# Mutating an antibody Fv against a Nocardia nuclear transport factor 2 family protein

How can an antibody hold a surface where opposite charges sit side by side? This site, on a nuclear transport factor 2 family protein from Nocardia, combines a helical stretch rich in acids and arginines with loops bearing polar and hydrophobic side chains. Charged groups lose water as they are buried, so they need suitable partners in return.

The target sequence, possibly one domain of the protein, is: MGAENYKQLMQTVFAELAQGRPARLFEIMADDCRWTVIGTTPWSGHHAGRQAIDDFVEMVDRRFTGRITSTADRFIAEGEYVVVQFHGHATTTEGRPYNNTYCWVCRLIDGKLRQITEYADTQLAMTTLFSS

The starting Fv is: VH: DVQLQESGPSLVKPSQTLSLTCSVTGDSSKIYRLSWIRKFPGNRLEYMGFVKNDGFARYNPSLKSRISITRDTSKNQYYLDLNSVTTEDTATYYCANYPLDYWGQGTLVTVSA VL: DIVLTQSPATLSVTPGNSVSLSCRASQSIFFLLHWYQQKSHESPRLLIKYADELMSGIPSRFSGSGSGTDFTLSINSVETEDFGMYFCQQDYIVFLTFGGGTKLEIK

The two are predicted to dock like this:
Amino acid sequence: MGAENYKQLMQTVFAELAQGRPARLFEIMADDCRWTVIGTTPWSGHHAGRQAIDDFVEMVDRRFTGRITSTADRFIAEGEYVVVQFHGHATTTEGRPYNNTYCWVCRLIDGKLRQITEYADTQLAMTTLFSS
Amino acid sequence: DVQLQESGPSLVKPSQTLSLTCSVTGDSSKIYRLSWIRKFPGNRLEYMGFVKNDGFARYNPSLKSRISITRDTSKNQYYLDLNSVTTEDTATYYCANYPLDYWGQGTLVTVSA
Amino acid sequence: DIVLTQSPATLSVTPGNSVSLSCRASQSIFFLLHWYQQKSHESPRLLIKYADELMSGIPSRFSGSGSGTDFTLSINSVETEDFGMYFCQQDYIVFLTFGGGTKLEIK
Repeated sequence: MGAENYKQLMQTVFAELAQGRPARLFEIMADDCRWTVIGTTPWSGHHAGRQAIDDFVEMVDRRFTGRITSTADRFIAEGEYVVVQFHGHATTTEGRPYNNTYCWVCRLIDGKLRQITEYADTQLAMTTLFSS
Repeated sequence: DVQLQESGPSLVKPSQTLSLTCSVTGDSSKIYRLSWIRKFPGNRLEYMGFVKNDGFARYNPSLKSRISITRDTSKNQYYLDLNSVTTEDTATYYCANYPLDYWGQGTLVTVSA
Repeated sequence: DIVLTQSPATLSVTPGNSVSLSCRASQSIFFLLHWYQQKSHESPRLLIKYADELMSGIPSRFSGSGSGTDFTLSINSVETEDFGMYFCQQDYIVFLTFGGGTKLEIK
């Protein structure tokens, strides 16, 4: 599958994420997918395999009320990689807005998502999510 | 405000299924992740698992396939089923909202022959 | 699993004196540690979230400190209503765990 097809696949994922629907993302993940979050926050590190990713997603999701939406700003594809710049909207359980900016470096192999490296504003995460 | 209350049998025989109900009154919109926690004799607390309002649930691996946590949003009720109980399952059972800020009163369940 | 070790198991104190309760985690949990009080025949009550953030309605004589693996709950000038059990709880991994508790009792 070429880079343009991988770009289109990730576009279908983000069409759903913009509506707060993550199911397509998890559907295209390989069983051995690794989701790496940069930095030294409580969420930072390597989340490898389905169970670790499910645990990570729940740890994130429980901090928020309502839908978490992610709106893509740009897709860049080359070889096995698709880079997505996007912005998020979420509200914490305390009612605070959490509107981070992200860059995902995604690696796709055989039509499956094998790696996500997530870059984000880690200071916003620390000040909004883990302090009052 | 929101209030949580556990109900169910206080005595269950070994090998049976322990079934409890958590009823929510007041502002039920504040309940997002309903958790079950139990307190053993000797004051040890164990987090058993949770269910979200969409039906997604996760269970403590220590309970393996013995546990089921479900909900009926039309009744504002949440349920705990624990299969194949032994005397080691004797405890006070609580329902609580994540982040464990609202707790029910607790219900003592004794497992005895 | 993340193990939380509370010490001492029992702490006897005369009202008016100050005490400190310890909770140690088996691995770093950052600031994701909460403290609960449970009095006889009552449900647990959340006192402090995120190691040091006092919940609304909790007396200012309660305070928390620590990060990483070592955490402390302090009570300045213990009152008679403060006697009971105190539990720490980690909120870092999806399956929450509790410490074994410290019983605060009258000397």

All structures and outcomes here are computational predictions, untested by experiment. Numbering runs sequentially along each chain. Binder residues carry the prefix VH or VL, and unprefixed residues belong to the target. Each candidate is built on, and compared with, the best design so far, called the reference.

1. VL V94D replaces a CDR-L3 valine that packs against target D55 and E58 and hydrogen-bonds to R62 through its backbone. The computed result is essentially unaltered binding, and the reference stays. The aspartate only grazes R62, while VH R58 picks up packing against E58. Placing an acid near other acids might be expected to cost something, but this one seems to escape by making little contact.

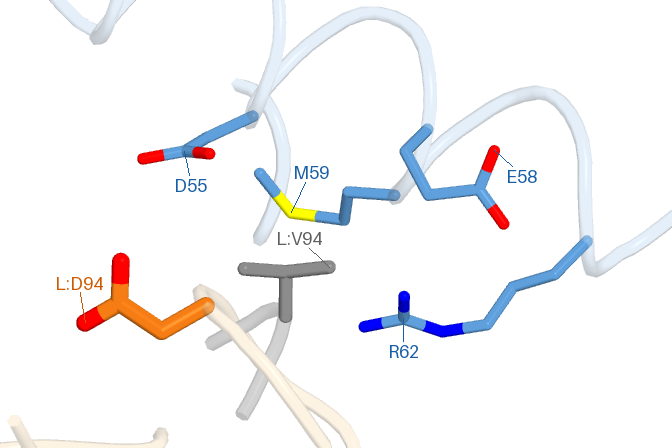
VL V94D near target D55, E58, M59 and R62, with the old side chain gray, the new one orange and target residues blue, as in all close-ups. Each close-up shows one of several predicted models, with close polar atoms joined by dashes; the discussion ignores those that don't recur across predictions.

2. VH Y32D, VL F30Y and VL L32I change three CDR1 residues. VH Y32 rests on target T65, VL F30 on T41 and P42, and VL L32 on P42 and F130. The variant shows about the same predicted binding and is set aside. VH D32 finds no lasting partner, VL Y30 keeps P42 but not T41, and VL I32 keeps the leucine's contacts. The conservative VL mutations probably preserve enough nonpolar cover for P42, and the T65 contact looks dispensable in this combination.

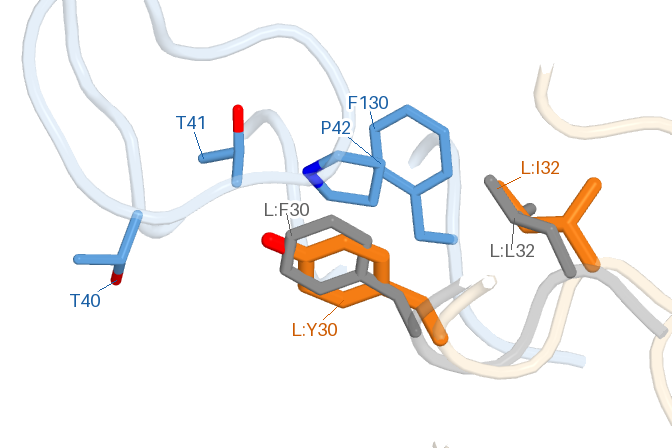
VL F30Y and VL L32I beside target T40, T41, P42 and F130.

3. VH F50E, VL Y50D and VL D91E put an acid at each of their positions. VH F50 packs on target E58, VL Y50 hydrogen-bonds to R63, and VL D91 holds R62 by a salt bridge and a backbone hydrogen bond. Under these mutations, predicted binding is far worse, so the reference stands. The complex cannot be modelled reliably, leaving no new contacts to read. A glutamate facing E58 could be repelled, but no mutation can be singled out.

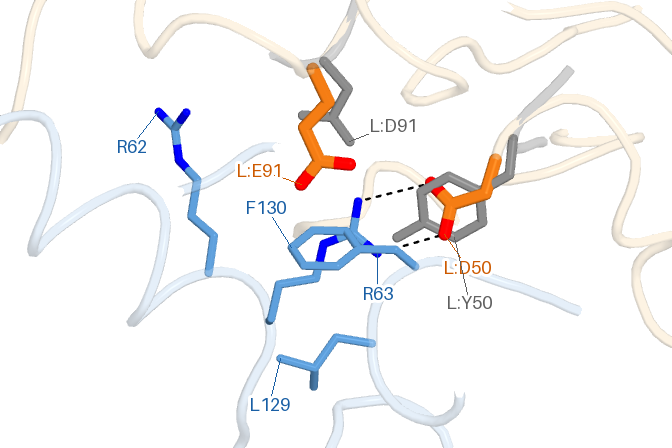
VL Y50D and VL D91E with target R62, R63, L129 and F130.

4. VL F95L shrinks a CDR-L3 residue that has no persistent target contact. Predicted binding stays level, and the mutation is not kept. The leucine also stays clear of the target, although hydrogen bonds to R63 change hands nearby. The ring apparently contributes little here.

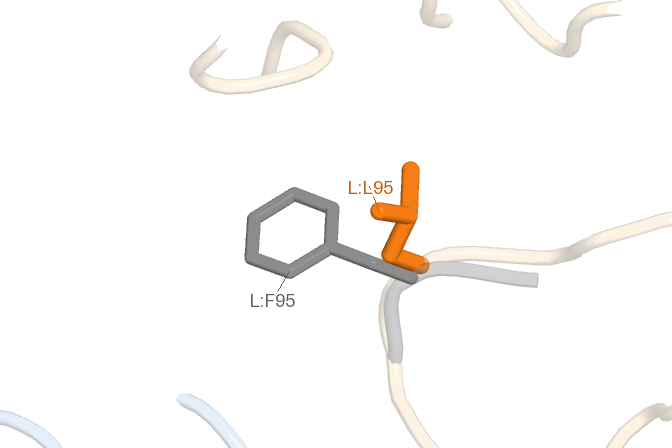
VL F95L, with no target residue near enough to draw.

5. VH R33Y replaces a CDR-H1 arginine that forms salt bridges with target E58 and D61 and packs against both, as well as R62. With it, the binder is predicted to grip the target far worse, and the reference is retained. The tyrosine still packs on E58 and R62 and hydrogen-bonds to E58 and the R62 backbone, but it loses D61. A neutral ring, even a well-connected one, seems a poor substitute for a positive charge between neighboring acids.

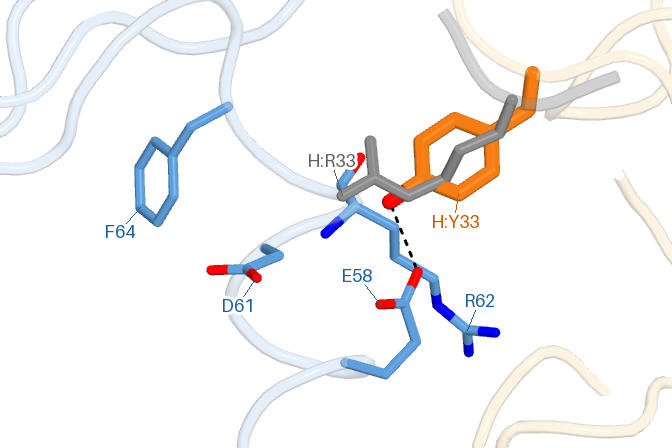
VH R33Y among target E58, D61, R62 and F64.

6. VH Y32E, VH R58H and VL Y92W alter residues that respectively pack on target T65, form a salt bridge with D55 and pack on P42. With these applied, binding is expected to be greatly reduced, and the candidate is dropped. No trustworthy arrangement of the complex emerges. Histidine is shorter than arginine and mostly uncharged, so losing the D55 pairing is one plausible cause, though the other mutations may share the blame.

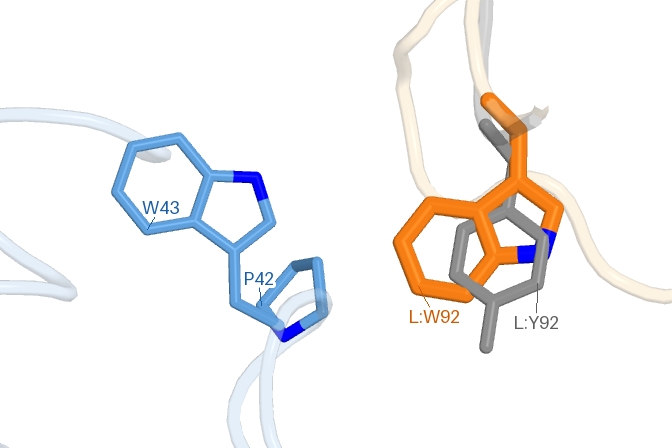
VL Y92W next to target P42 and W43.

7. VL E53R reverses the charge of a CDR-L2 residue that only brushes target S131 and S132. The computed result is tighter binding, and this candidate becomes the reference. The arginine forms a salt bridge with E94 and a hydrogen bond to the S131 backbone, despite lying close to the like-charged R96. VH Y98 and VL D91 also gain hydrogen bonds to R63. The benefit may come from removing an acid near E94 as much as from the new bonds.

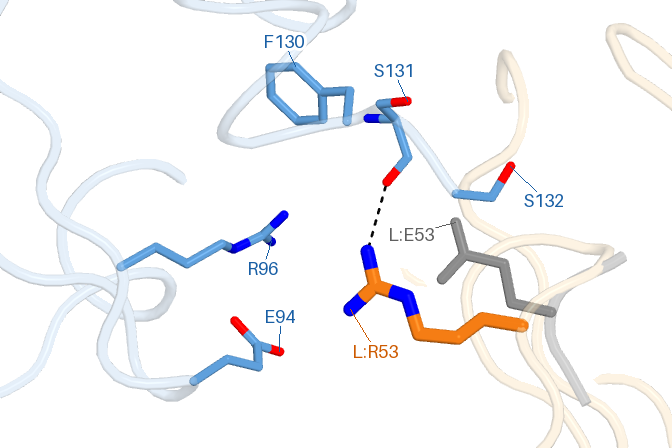
VL E53R with target E94, R96, F130, S131 and S132.

8. VL F31N replaces a CDR-L1 ring that lies against target M126, F130 and S131. The variant shows improved binding in the prediction and takes over as the reference, carrying VL E53R with it. The asparagine gives up that packing and hydrogen-bonds to the F130 backbone, while VL R53 settles against S132. A small amide probably suits the available backbone near the target's chain end better than a bulky ring does.

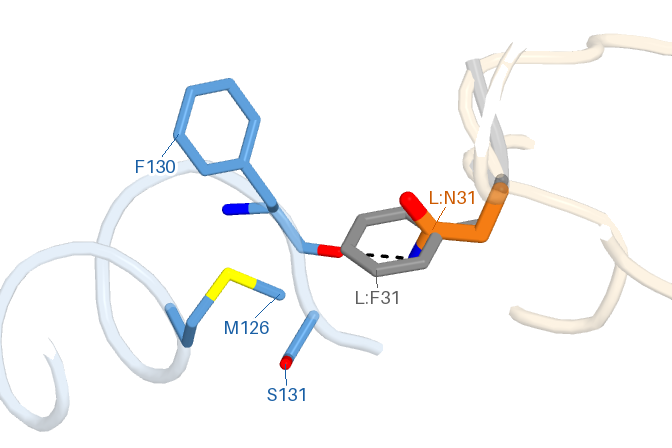
VL F31N beside target M126, F130 and S131.

9. VH D101G strips the side chain from a CDR-H3 residue with no regular target partner. Under this mutation, modelled binding is essentially unaffected, and the reference is unchanged. Glycine makes no contact either, suggesting that this charge matters little to the interface.

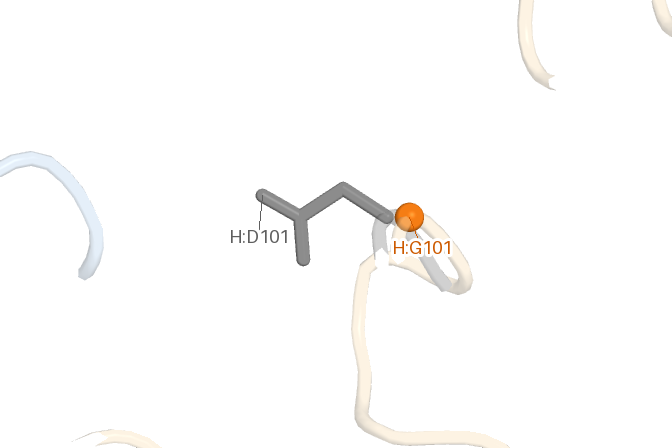
VH D101G, with no target residue within drawing range.

10. VH A57S adds a hydroxyl to a CDR-H2 residue that sits off the target. Computed binding holds level, so the alanine stays. The serine likewise finds no target partner, which probably explains the indifference.

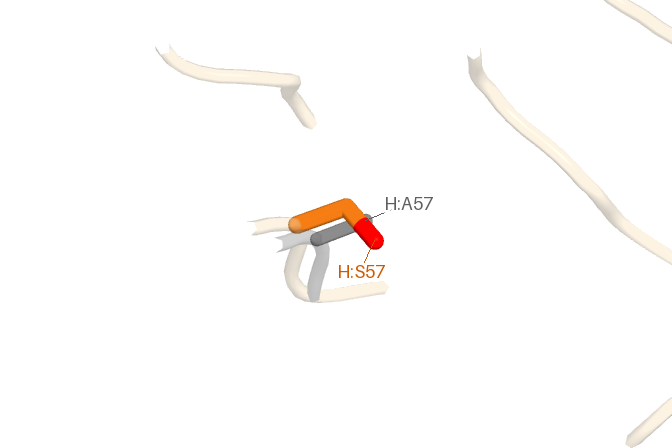
VH A57S, with no target residue close enough to appear.

11. VL I93G, VL F95P and VL L96V rework CDR-L3. VL I93 hydrogen-bonds to target R62 through its backbone, VL F95 makes no sustained contact, and VL L96 just reaches R62. With these mutations, the binder is predicted to grip the target better, and all three enter the reference.

The new residues repeat the old contacts, but their surroundings shift. VH R58 gains packing on D54 and E58 and a hydrogen bond to the D54 backbone. Meanwhile R62 loses its salt bridge with VL D91 and its hydrogen bonds with VH Y98 and VL V94. Glycine and proline may reshape the loop and let VH sit better on the helix, but credit belongs to the set as a whole.

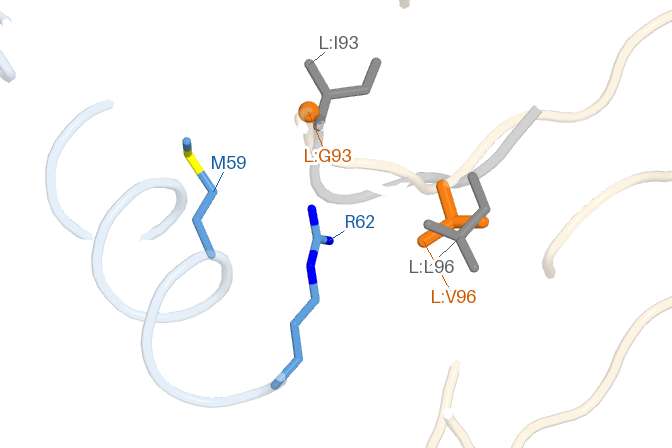
VL I93G and VL L96V near target M59 and R62.

12. VL F30L replaces the CDR-L1 ring that covers target T41 and P42. With it applied, binding is expected to be sharply reduced, and the phenylalanine stays. Leucine reaches only P42. Farther away, VH R33 loses its salt bridge with E58, and VL D52 its hydrogen bond to S132. Tyrosine also missed T41 in candidate 2 without a net penalty, so the likelier requirement is a broad aromatic face against the proline.

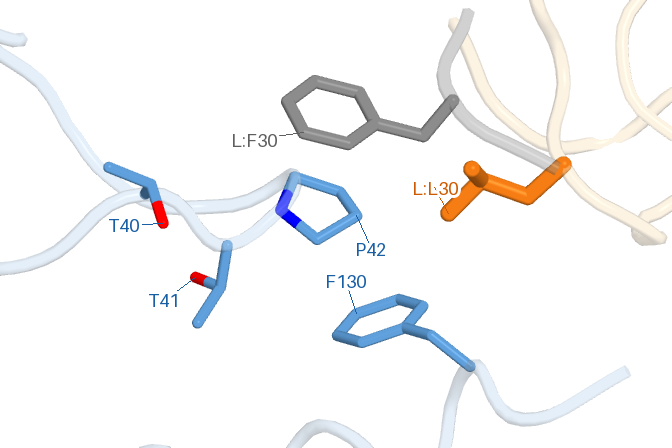
VL F30L beside target T40, T41, P42 and F130.

13. VH R58I replaces the CDR-H2 arginine that pairs with target D55, packs on D54 and E58, and hydrogen-bonds to the D54 backbone. The computed result is much weaker binding, so the reference holds. Isoleucine retains only the E58 packing, and VH R33 loses its salt bridge to that residue. This acidic patch appears to need arginine's reach and charge, a reading that also fits the histidine in candidate 6.

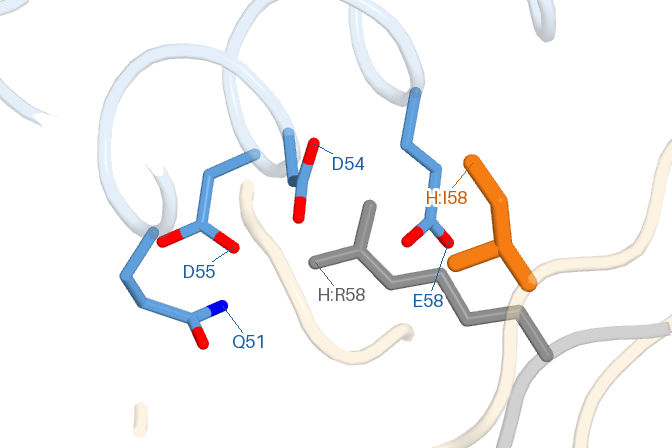
VH R58I facing target Q51, D54, D55 and E58.

14. VH P99S, VL D52N and VL Y92W span three loops. VH P99 packs on target T93, VL D52 hydrogen-bonds to S132, and VL Y92 packs on P42 and M59. The variant shows greatly reduced binding in the model and is discarded. The serine leaves T93 and the asparagine only skims S132. The tryptophan adds W43 packing and a backbone hydrogen bond to R62, yet VH R33 loses its hold on E58 and R62. Its bulk may displace the Fv, but VL Y92W, here as in candidate 6, comes with other mutations that could be responsible.

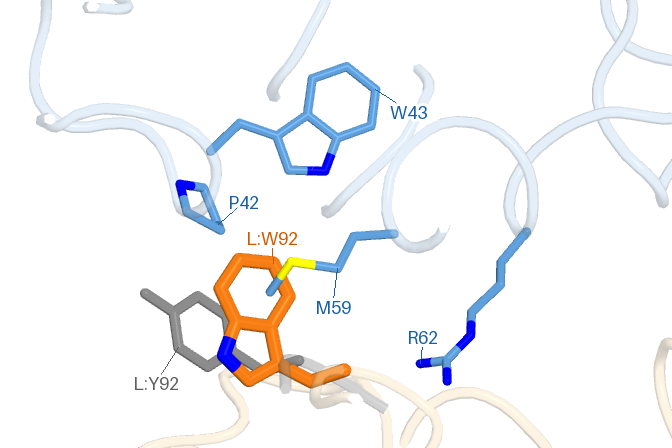
VL Y92W with target P42, W43, M59 and R62.

15. VL R53Q neutralizes the arginine that pairs with target E94 and packs on S132. Under this mutation, predicted binding is about the same, and the reference keeps its arginine. Glutamine loses the salt bridge but still packs on S132 and hydrogen-bonds to the S131 backbone. This suggests that candidate 7 owes more to replacing the acid with a hydrogen-bond donor than to the salt bridge itself.

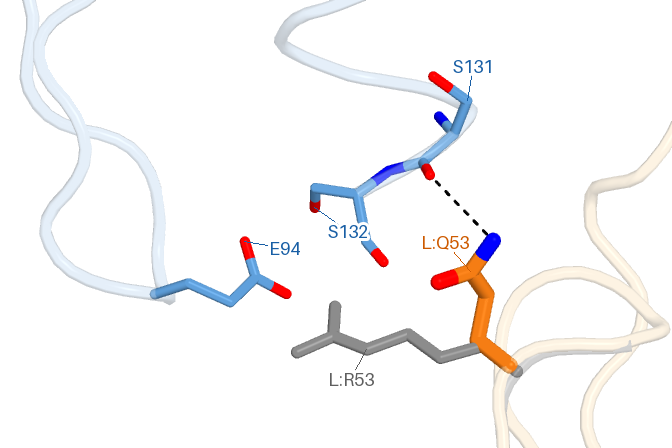
VL R53Q near target E94, S131 and S132.

The best design overall is candidate 11, which carries VL F31N, E53R, I93G, F95P and L96V with VH unchanged. It is predicted to bind far better than the starting Fv, and its interface is modelled with confidence.

Its sequence is: VH: DVQLQESGPSLVKPSQTLSLTCSVTGDSSKIYRLSWIRKFPGNRLEYMGFVKNDGFARYNPSLKSRISITRDTSKNQYYLDLNSVTTEDTATYYCANYPLDYWGQGTLVTVSA VL: DIVLTQSPATLSVTPGNSVSLSCRASQSIFNLLHWYQQKSHESPRLLIKYADRLMSGIPSRFSGSGSGTDFTLSINSVETEDFGMYFCQQDYGVPVTFGGGTKLEIK

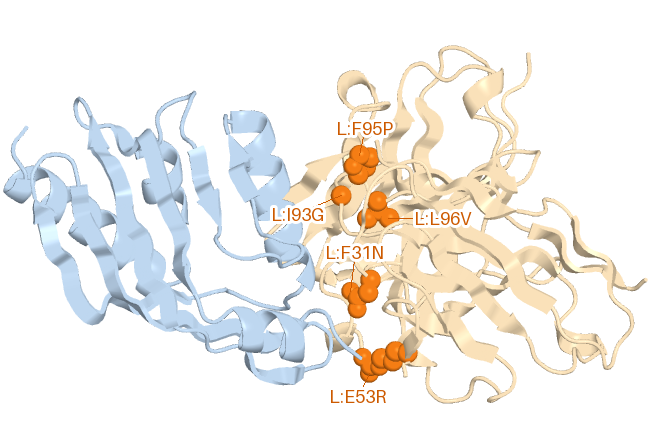
The whole final complex, with the target pale blue, the binder pale orange and side chains that differ from the start as orange spheres.

The predictions favor long, positive side chains against the target's helical acids: VH R33 at E58 and D61, supported by VH K52, and VH R58 at D54 and D55. Next to them, VH Y98 packs on R62, the CDR-L3 backbone hydrogen-bonds to it, and VL D91 pairs with R63. That loop fares best with VL G93, P95 and V96 together.

Around target P42, the models favor an aromatic ring at VL 30, flanked by an aliphatic side chain at VL 32 and by VL Y92. Near the target's chain end, they prefer a small amide at VL 31 for the F130 backbone, and arginine or glutamine at VL 53.

The changes to avoid, on these predictions, are neutralizing either VH arginine, trading the VL 30 ring for leucine, and leaving an acid at VL 53. Adding several acids across the interface at once also looks risky, while the lone mutations at positions away from the target bring no computed gain.